Biochemist: What is the target, and where does the binder sit on it?

Structural biologist: It is a histidine phosphatase family protein from a Flavobacteriales bacterium, possibly just one domain of it. The site is mostly loops, with a cluster of arginines and histidines near some aromatic side chains. Every structure and binding effect here comes from computational prediction, with no laboratory measurement behind it.

Biochemist: The target sequence is: MYVNFIWFGMPYFYILWIGAFKLTLMKKILFSRHAKSSWLDSSLSDHDRPLNTRGIKSAQLLSKSMHDEFDKVQEVYVSSAKRAQETALELKLDIAKMSTHKKLYTFSCTELEHFIYSIQSDAQYIQLIGHNPAFTDFVNNHSNIRIDNVPTCGMVVLQWDNANDWSDVQCEQARLLLFDVPKRQV

The starting design, a 63-residue minibinder, is: VAPDPDDGDHTDEELEGMRRMAERALARMRRSGPSSFEVRFVAMLLRKATGEPVTPADVLRLL

The two are predicted to dock like this:
Amino acid sequence: MYVNFIWFGMPYFYILWIGAFKLTLMKKILFSRHAKSSWLDSSLSDHDRPLNTRGIKSAQLLSKSMHDEFDKVQEVYVSSAKRAQETALELKLDIAKMSTHKKLYTFSCTELEHFIYSIQSDAQYIQLIGHNPAFTDFVNNHSNIRIDNVPTCGMVVLQWDNANDWSDVQCEQARLLLFDVPKRQV
Amino acid sequence: VAPDPDDGDHTDEELEGMRRMAERALARMRRSGPSSFEVRFVAMLLRKATGEPVTPADVLRLL
């Protein structure tokens, strides 16, 4: 809505309008690699492997230390893999924000790109819970900063300052705002 | 594209679990034929369990 403020000319409304416009031209992703998983039950498929005890503890610590960041997230997209589903629960994320996506059970950066570019949501800040090497490769291909690895329970925030839709993120390099790992939070 | 590489610091019991999982997957592939995903998954498991540069081609040769 354009409010015609005839008070002393245009600069006051121009400033407010530019500020509001910049806020709508922003997309942000919190990448959350699943917590450490169990290899002890060899009868399970890779998809169905649960978290191990260390992974559960790491996720529970992050649920406390990252609580304020998780509260800012508008939508949470979770891989169908058991370990990703259990990570979401142990992080104590808001169930009402969560959805499960088999397409996020992928190790391919290209498949992850297609998922992200196809999101039909007005949300500006989303969380993805997924897998390597897709996450590490995506960060390194799309951000201004290169990292060695997104570890299990690793948290990376990327921001696109000028994206209006999720498809726009493919046209712009992201800024890496946060890279956090479990050992730094103990 | 390789399956999700787990981080290091695996216990001996976890490494043994990976080896057993690879053996079960090889047995399934021998009975039912290989899939591209399962071949790459076994290659990753064997790389983790042995420390050797196991490739999908190496896994196909084990069948």

How do the two meet?

Structural biologist: The binder's opening loop reaches target Arg33, while its first two helices lie against target Trp39 and its surroundings. Each variant is compared with the template, meaning the best design so far.

Biochemist: Does Met21Trp make the binder hold the target more tightly or more loosely?

Structural biologist: More tightly, by prediction. In the binder's first helix, methionine and tryptophan both rest against target Trp39, Ser42 and Arg49, but the broad indole ring may fill that space better. Elsewhere, binder Pro3 loses contact with target Phe107, while binder Asp4 gains a salt bridge to target Arg83 and hydrogen bonds to His131 and the Asn132 backbone, so part of the benefit could be indirect. This variant becomes the template.

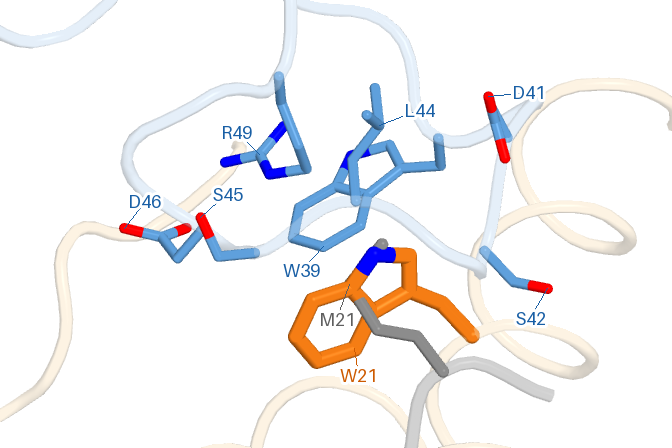
Met21Trp, with the old side chain in gray, the new one in orange and target residues, including Trp39, Ser42 and Arg49, in blue. In every panel, a dashed line is a polar contact in that particular model; only those that persist from model to model count as bonds in the text.

Biochemist: How would Asp4Asn change the interaction?

Structural biologist: It is predicted to weaken it greatly. From the opening loop, binder Asp4 forms salt bridges with target Arg33 and Arg83 and hydrogen bonds with His34 and His131. Asparagine is nearly the same size but neutral, and the variant cannot be placed reliably on the target. That suggests this pocket needs the negative charge, and Asp4 stays.

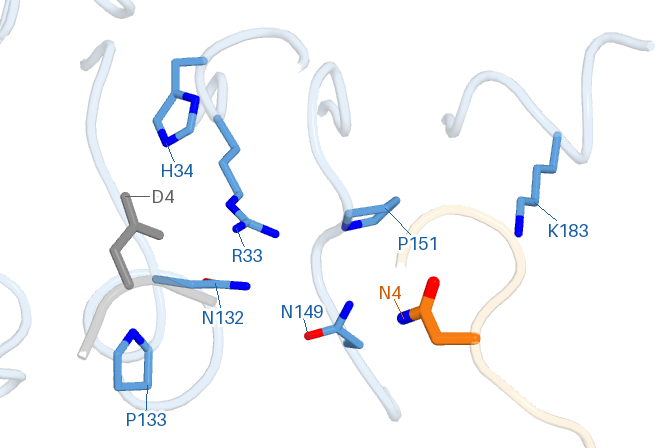
Asp4Asn laid onto the template's pose, near target Arg33, His34 and Asn132.

Biochemist: Does Pro5Leu/Thr11Asp bind less well than the template?

Structural biologist: No, it is predicted to bind better. Both changes are in the opening loop. Leu5 keeps proline's backbone hydrogen bond to target Arg33 and trades contact with Asn132 for Trp39, a natural partner for a hydrophobic side chain. Binder Thr11 only grazes target Arg54, and Asp11 has no consistent partner in this variant. Binder Asp6 lets go of target Trp39, while binder Glu14 loses its bond to target Asn52 and picks up Leu40 and the Trp39 backbone. Neither change can be credited alone, and both are carried forward.

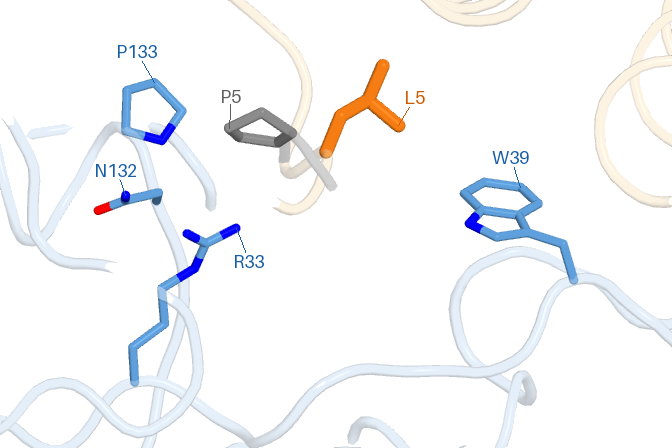
Pro5Leu beside target Arg33, Trp39, Asn132 and Pro133.

Biochemist: Should I expect Asp4Ile to boost binding?

Structural biologist: No, expect a steep decline. Isoleucine offers neither charge nor side-chain hydrogen bonds to the target's arginines and histidines, and no dependable binding arrangement emerges. As with asparagine, the missing carboxylate is the likely cause, and the change is dropped.

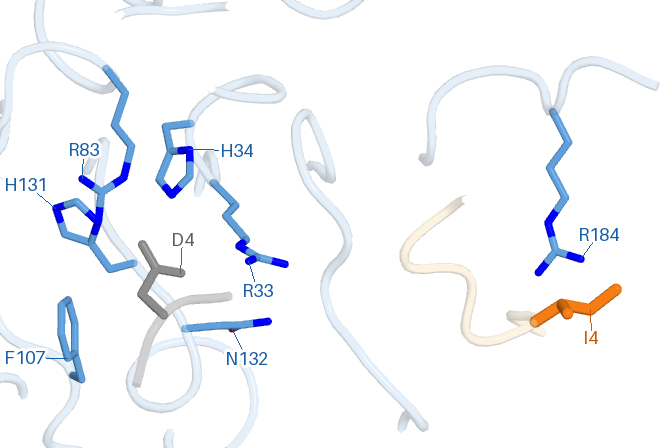
Asp4Ile laid onto the template's pose, among target Arg33, His34, Arg83 and His131.

Biochemist: Is binding tighter or looser with Glu14Gln/Gly17Gln?

Structural biologist: Much looser, as modelled, and the binder's position becomes uncertain. In the template's first helix, Glu14 touches target Ser38 and Leu40 and hydrogen bonds to the Trp39 backbone, while binder Gly17 just brushes target Trp39 and Ser42. A neutral amide at 14 might weaken that bond, or a long side chain at 17 might crowd the target loop. The two effects cannot be separated, and neither change is kept.

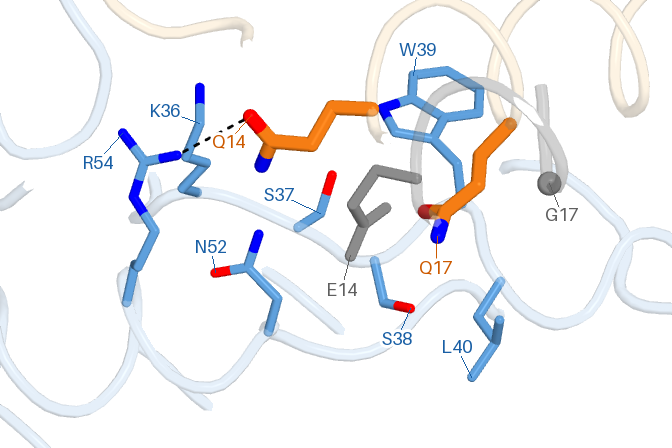
Glu14Gln/Gly17Gln with target Ser38, Trp39 and Leu40.

Biochemist: What would Asp4Met/Asp7Ala do to the interaction?

Structural biologist: It would weaken it sharply, according to the prediction, which finds no convincing placement. Besides removing the Asp4 carboxylate, it takes away that of binder Asp7, a loop residue that forms a salt bridge with target Arg33 and a hydrogen bond to the Thr152 backbone. Losing Asp4 could be enough to explain the result, so this says little about Asp7 itself. Both aspartates stay.

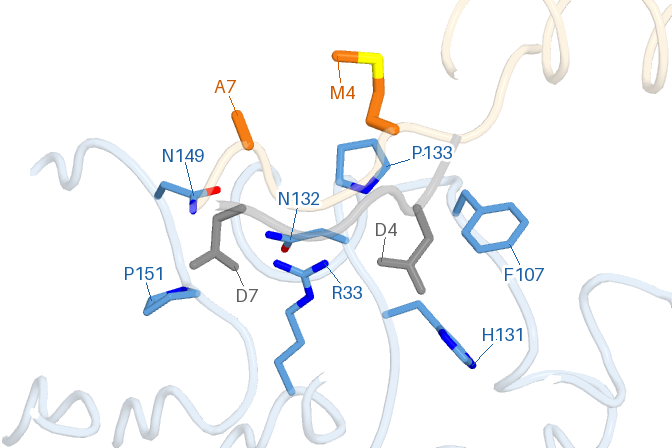
Asp4Met/Asp7Ala with target Arg33, His131, Asn132 and Pro151.

Biochemist: Does Pro3Trp/Arg24Thr bind less well than the template?

Structural biologist: Yes, far less well in the prediction. In the binder's loop, Pro3 hardly reaches the target, whereas Trp3 leans against target Phe107. In the first helix, Arg24 hydrogen bonds to target Ser42 and touches Ser43, but the shorter threonine keeps only a packing contact with Ser42. Binder Glu14 also swaps its bond to the target's Trp39 backbone for one to Asn52. The new contacts apparently fail to offset the losses, though either change could be responsible. The template stands.

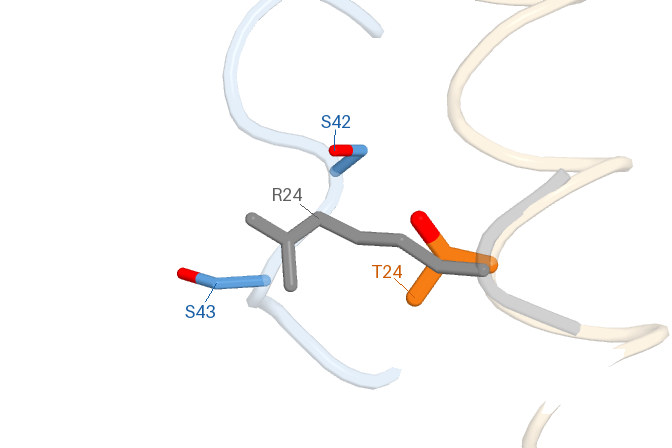
Arg24Thr beside target Ser42 and Ser43.

Biochemist: Should I expect a boost from Asp12Pro?

Structural biologist: Yes, a boost is predicted. Neither residue makes lasting contact with the target, so the contacts do not explain it. Position 12 begins the binder's first helix, where proline is often well tolerated and might stiffen the junction with the loop. Pro12 joins the template.

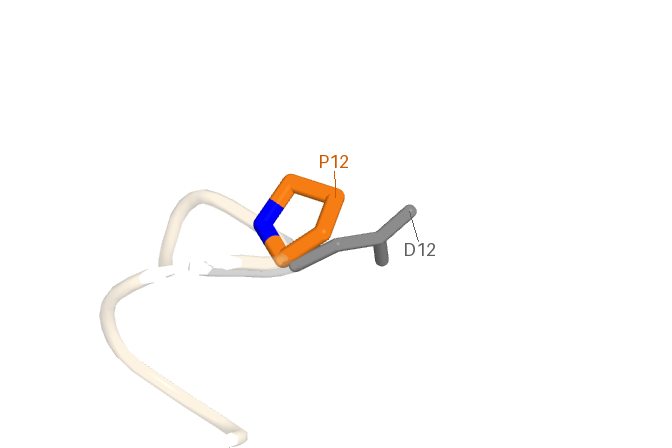
Asp12Pro, with no target residue close enough to be drawn.

Biochemist: Does Arg61Ala tighten or loosen binding?

Structural biologist: Neither; it is predicted to bind about as well. This position is in the binder's third helix, and neither side chain engages the target. Binder Glu14 loses its contact with target Ser38, at no evident cost. The template keeps Arg61.

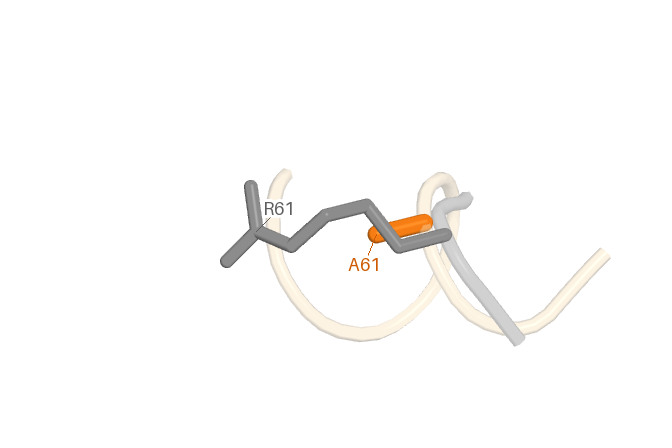
Arg61Ala, with no target residue near enough to show.

Biochemist: How would Asp7Phe/Glu13Ile affect the interaction?

Structural biologist: It is expected to weaken it severely, leaving no trustworthy fit. Phenylalanine cannot replace the salt bridge from binder Asp7 to target Arg33, and it brings a bulky ring to a spot beside target Asn149, Pro151 and Thr152. Glu13, in the binder's first helix, only skims target Leu40. That makes position 7 the likelier cause, although the pair cannot prove it. Both changes are dropped.

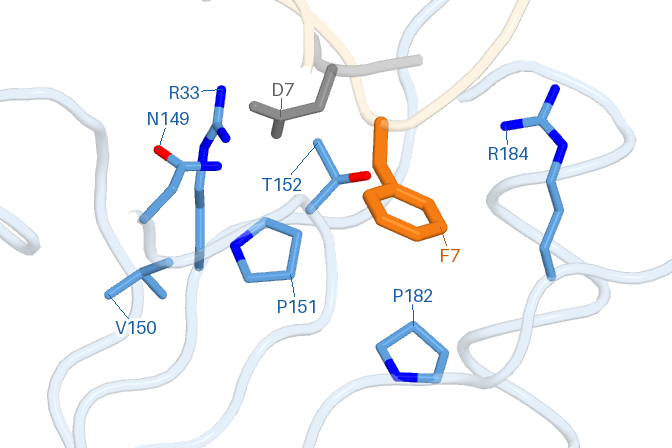
Asp7Phe laid onto the template's pose, near target Arg33, Asn149, Pro151 and Thr152.

Biochemist: Does Asp6Tyr bind less well than the template?

Structural biologist: Yes, computed binding is much weaker. Asp6, in the binder's loop, hydrogen bonds to both the side chain and backbone of target Ser37 and nestles against Lys36 and Thr152. Tyrosine makes only glancing contacts. Binder Asp4 also loses its salt bridge to target Arg83 and its bonds to His131 and Asn132, suggesting that Asp6 helps seat the whole loop. It stays.

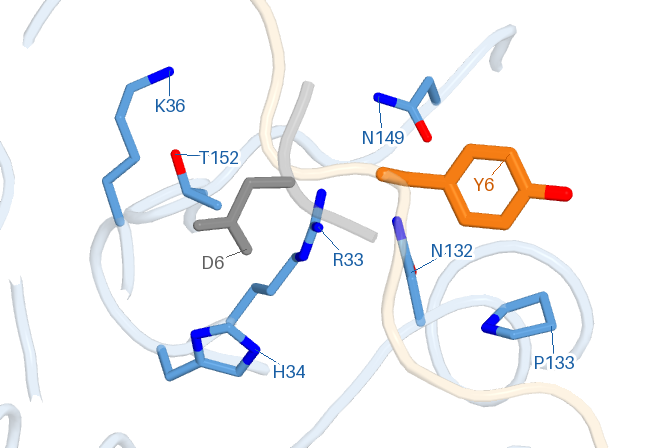
Asp6Tyr with target Arg33, Lys36, Asn149 and Thr152.

Biochemist: Should I expect Glu14Ala/Trp21Phe to improve binding?

Structural biologist: No, expect a large decline, with no clear way for the binder to sit. Alanine cannot make the glutamate's hydrogen bond to the target's Trp39 backbone. Binder Trp21 now lies against target Trp39, Ser42 and Asp46 and hydrogen bonds to the Leu44 backbone, whereas phenylalanine is smaller and lacks the ring NH. Either loss, or both, could loosen the first helix's hold, and the template is unchanged.

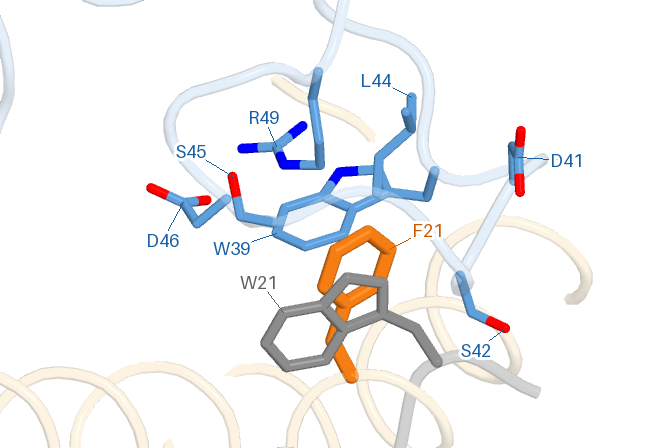
Trp21Phe among target Trp39, Ser42, Leu44 and Asp46.

Biochemist: Does Met44Ala bind more tightly or more loosely?

Structural biologist: More tightly than the template, by prediction. Neither residue at this position in the binder's second helix has a steady target partner, so the contacts offer no reason. Alanine favors helices and may stabilize the fold, but that is conjecture. Ala44 is carried forward.

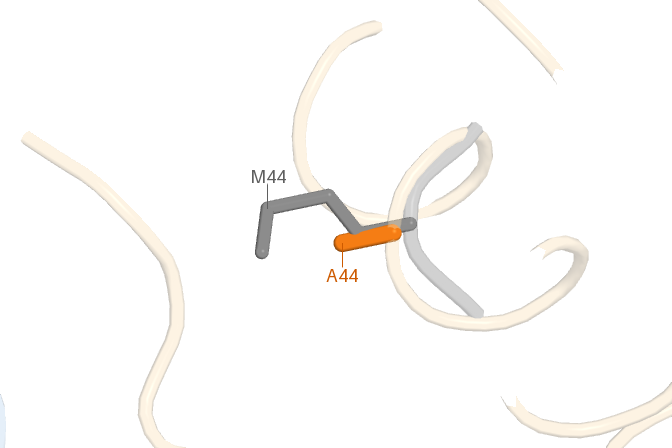
Met44Ala, with no target residue within drawing distance.

Biochemist: How would Met18Asn change the interaction?

Structural biologist: It would weaken it greatly, as modelled. In the binder's first helix, both residues touch target Trp39, but a short polar amide is probably a poorer partner for that ring than flexible, hydrophobic methionine. The variant also loses links present in the current template: a backbone hydrogen bond from binder Asp9 to target Lys36, and a salt bridge from binder Asp11 to target Arg54. Met18 stays.

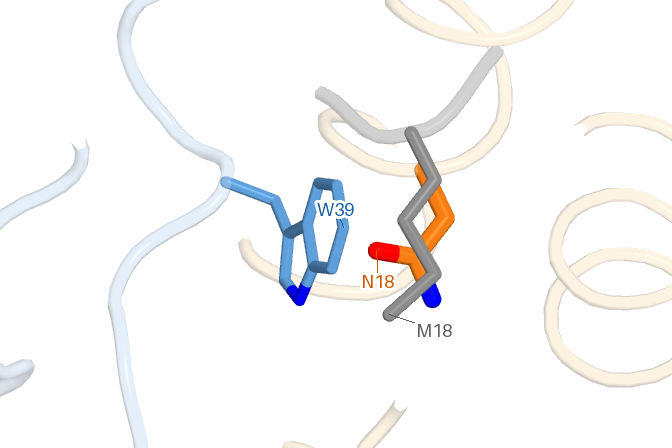
Met18Asn beside target Trp39.

Biochemist: Does Asp6Trp/Arg20Leu bind less well than the template?

Structural biologist: Yes, it is predicted to bind far less well. Binder Trp6 reaches target Trp39 but gives up the aspartate's hydrogen bonds to Ser37. In the first helix, Leu20 loses arginine's bond to the target's Leu40 backbone and scarcely meets Ser42. Binder Asp4 also loses its salt bridge to target Arg33 and its bond to His34. As with tyrosine, a large ring at 6 may unseat the loop, though Leu20 could contribute. Neither change is kept.

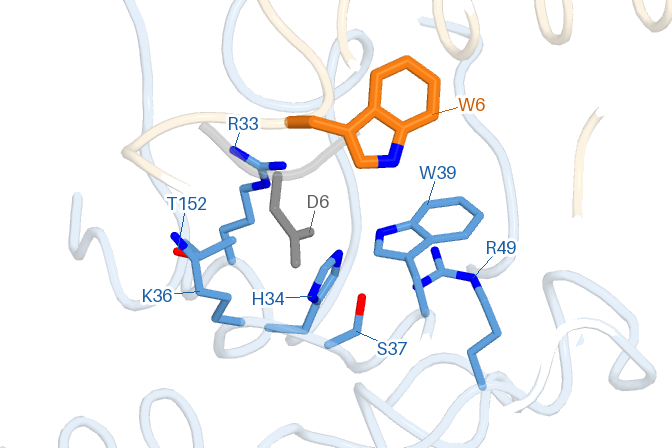
Asp6Trp with target Arg33, Lys36, Ser37 and Trp39.

Biochemist: Which design comes out best overall?

Structural biologist: The one carrying Pro5Leu/Thr11Asp/Asp12Pro/Met21Trp/Met44Ala. It is predicted to bind far better than the starting design, and its interface is modelled with confidence. Its sequence is: VAPDLDDGDHDPEELEGMRRWAERALARMRRSGPSSFEVRFVAALLRKATGEPVTPADVLRLL

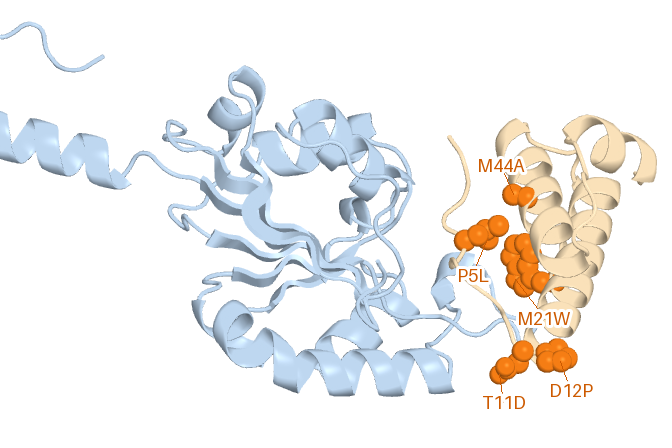
The final complex, with the target in pale blue, the binder in pale orange and the side chains that differ from the start as orange spheres.

Biochemist: So what does this target want from a binder?

Structural biologist: The predictions favor an acidic loop beside a hydrophobic helical face. In the loop, binder Asp4 engages target Arg33, Arg83, His34 and His131, and even asparagine is a poor substitute. Binder Asp6 holds target Ser37, while binder Asp7 and Asp11 pair with target Arg33 and Arg54 respectively, though neither of those two is changed on its own.

Around target Trp39, they favor hydrophobic side chains, most clearly binder Met18 and Trp21, joined by Leu5 and the untested Phe41 and Leu45. Binder Glu14, Arg20 and Arg24 add hydrogen bonds to the backbone of that same target loop, with support only from paired changes. Away from the interface, the predictions prefer Pro12 and Ala44. They argue against removing the charge at 4, putting bulky rings at 6 and probably 7, or placing a short polar side chain at 18.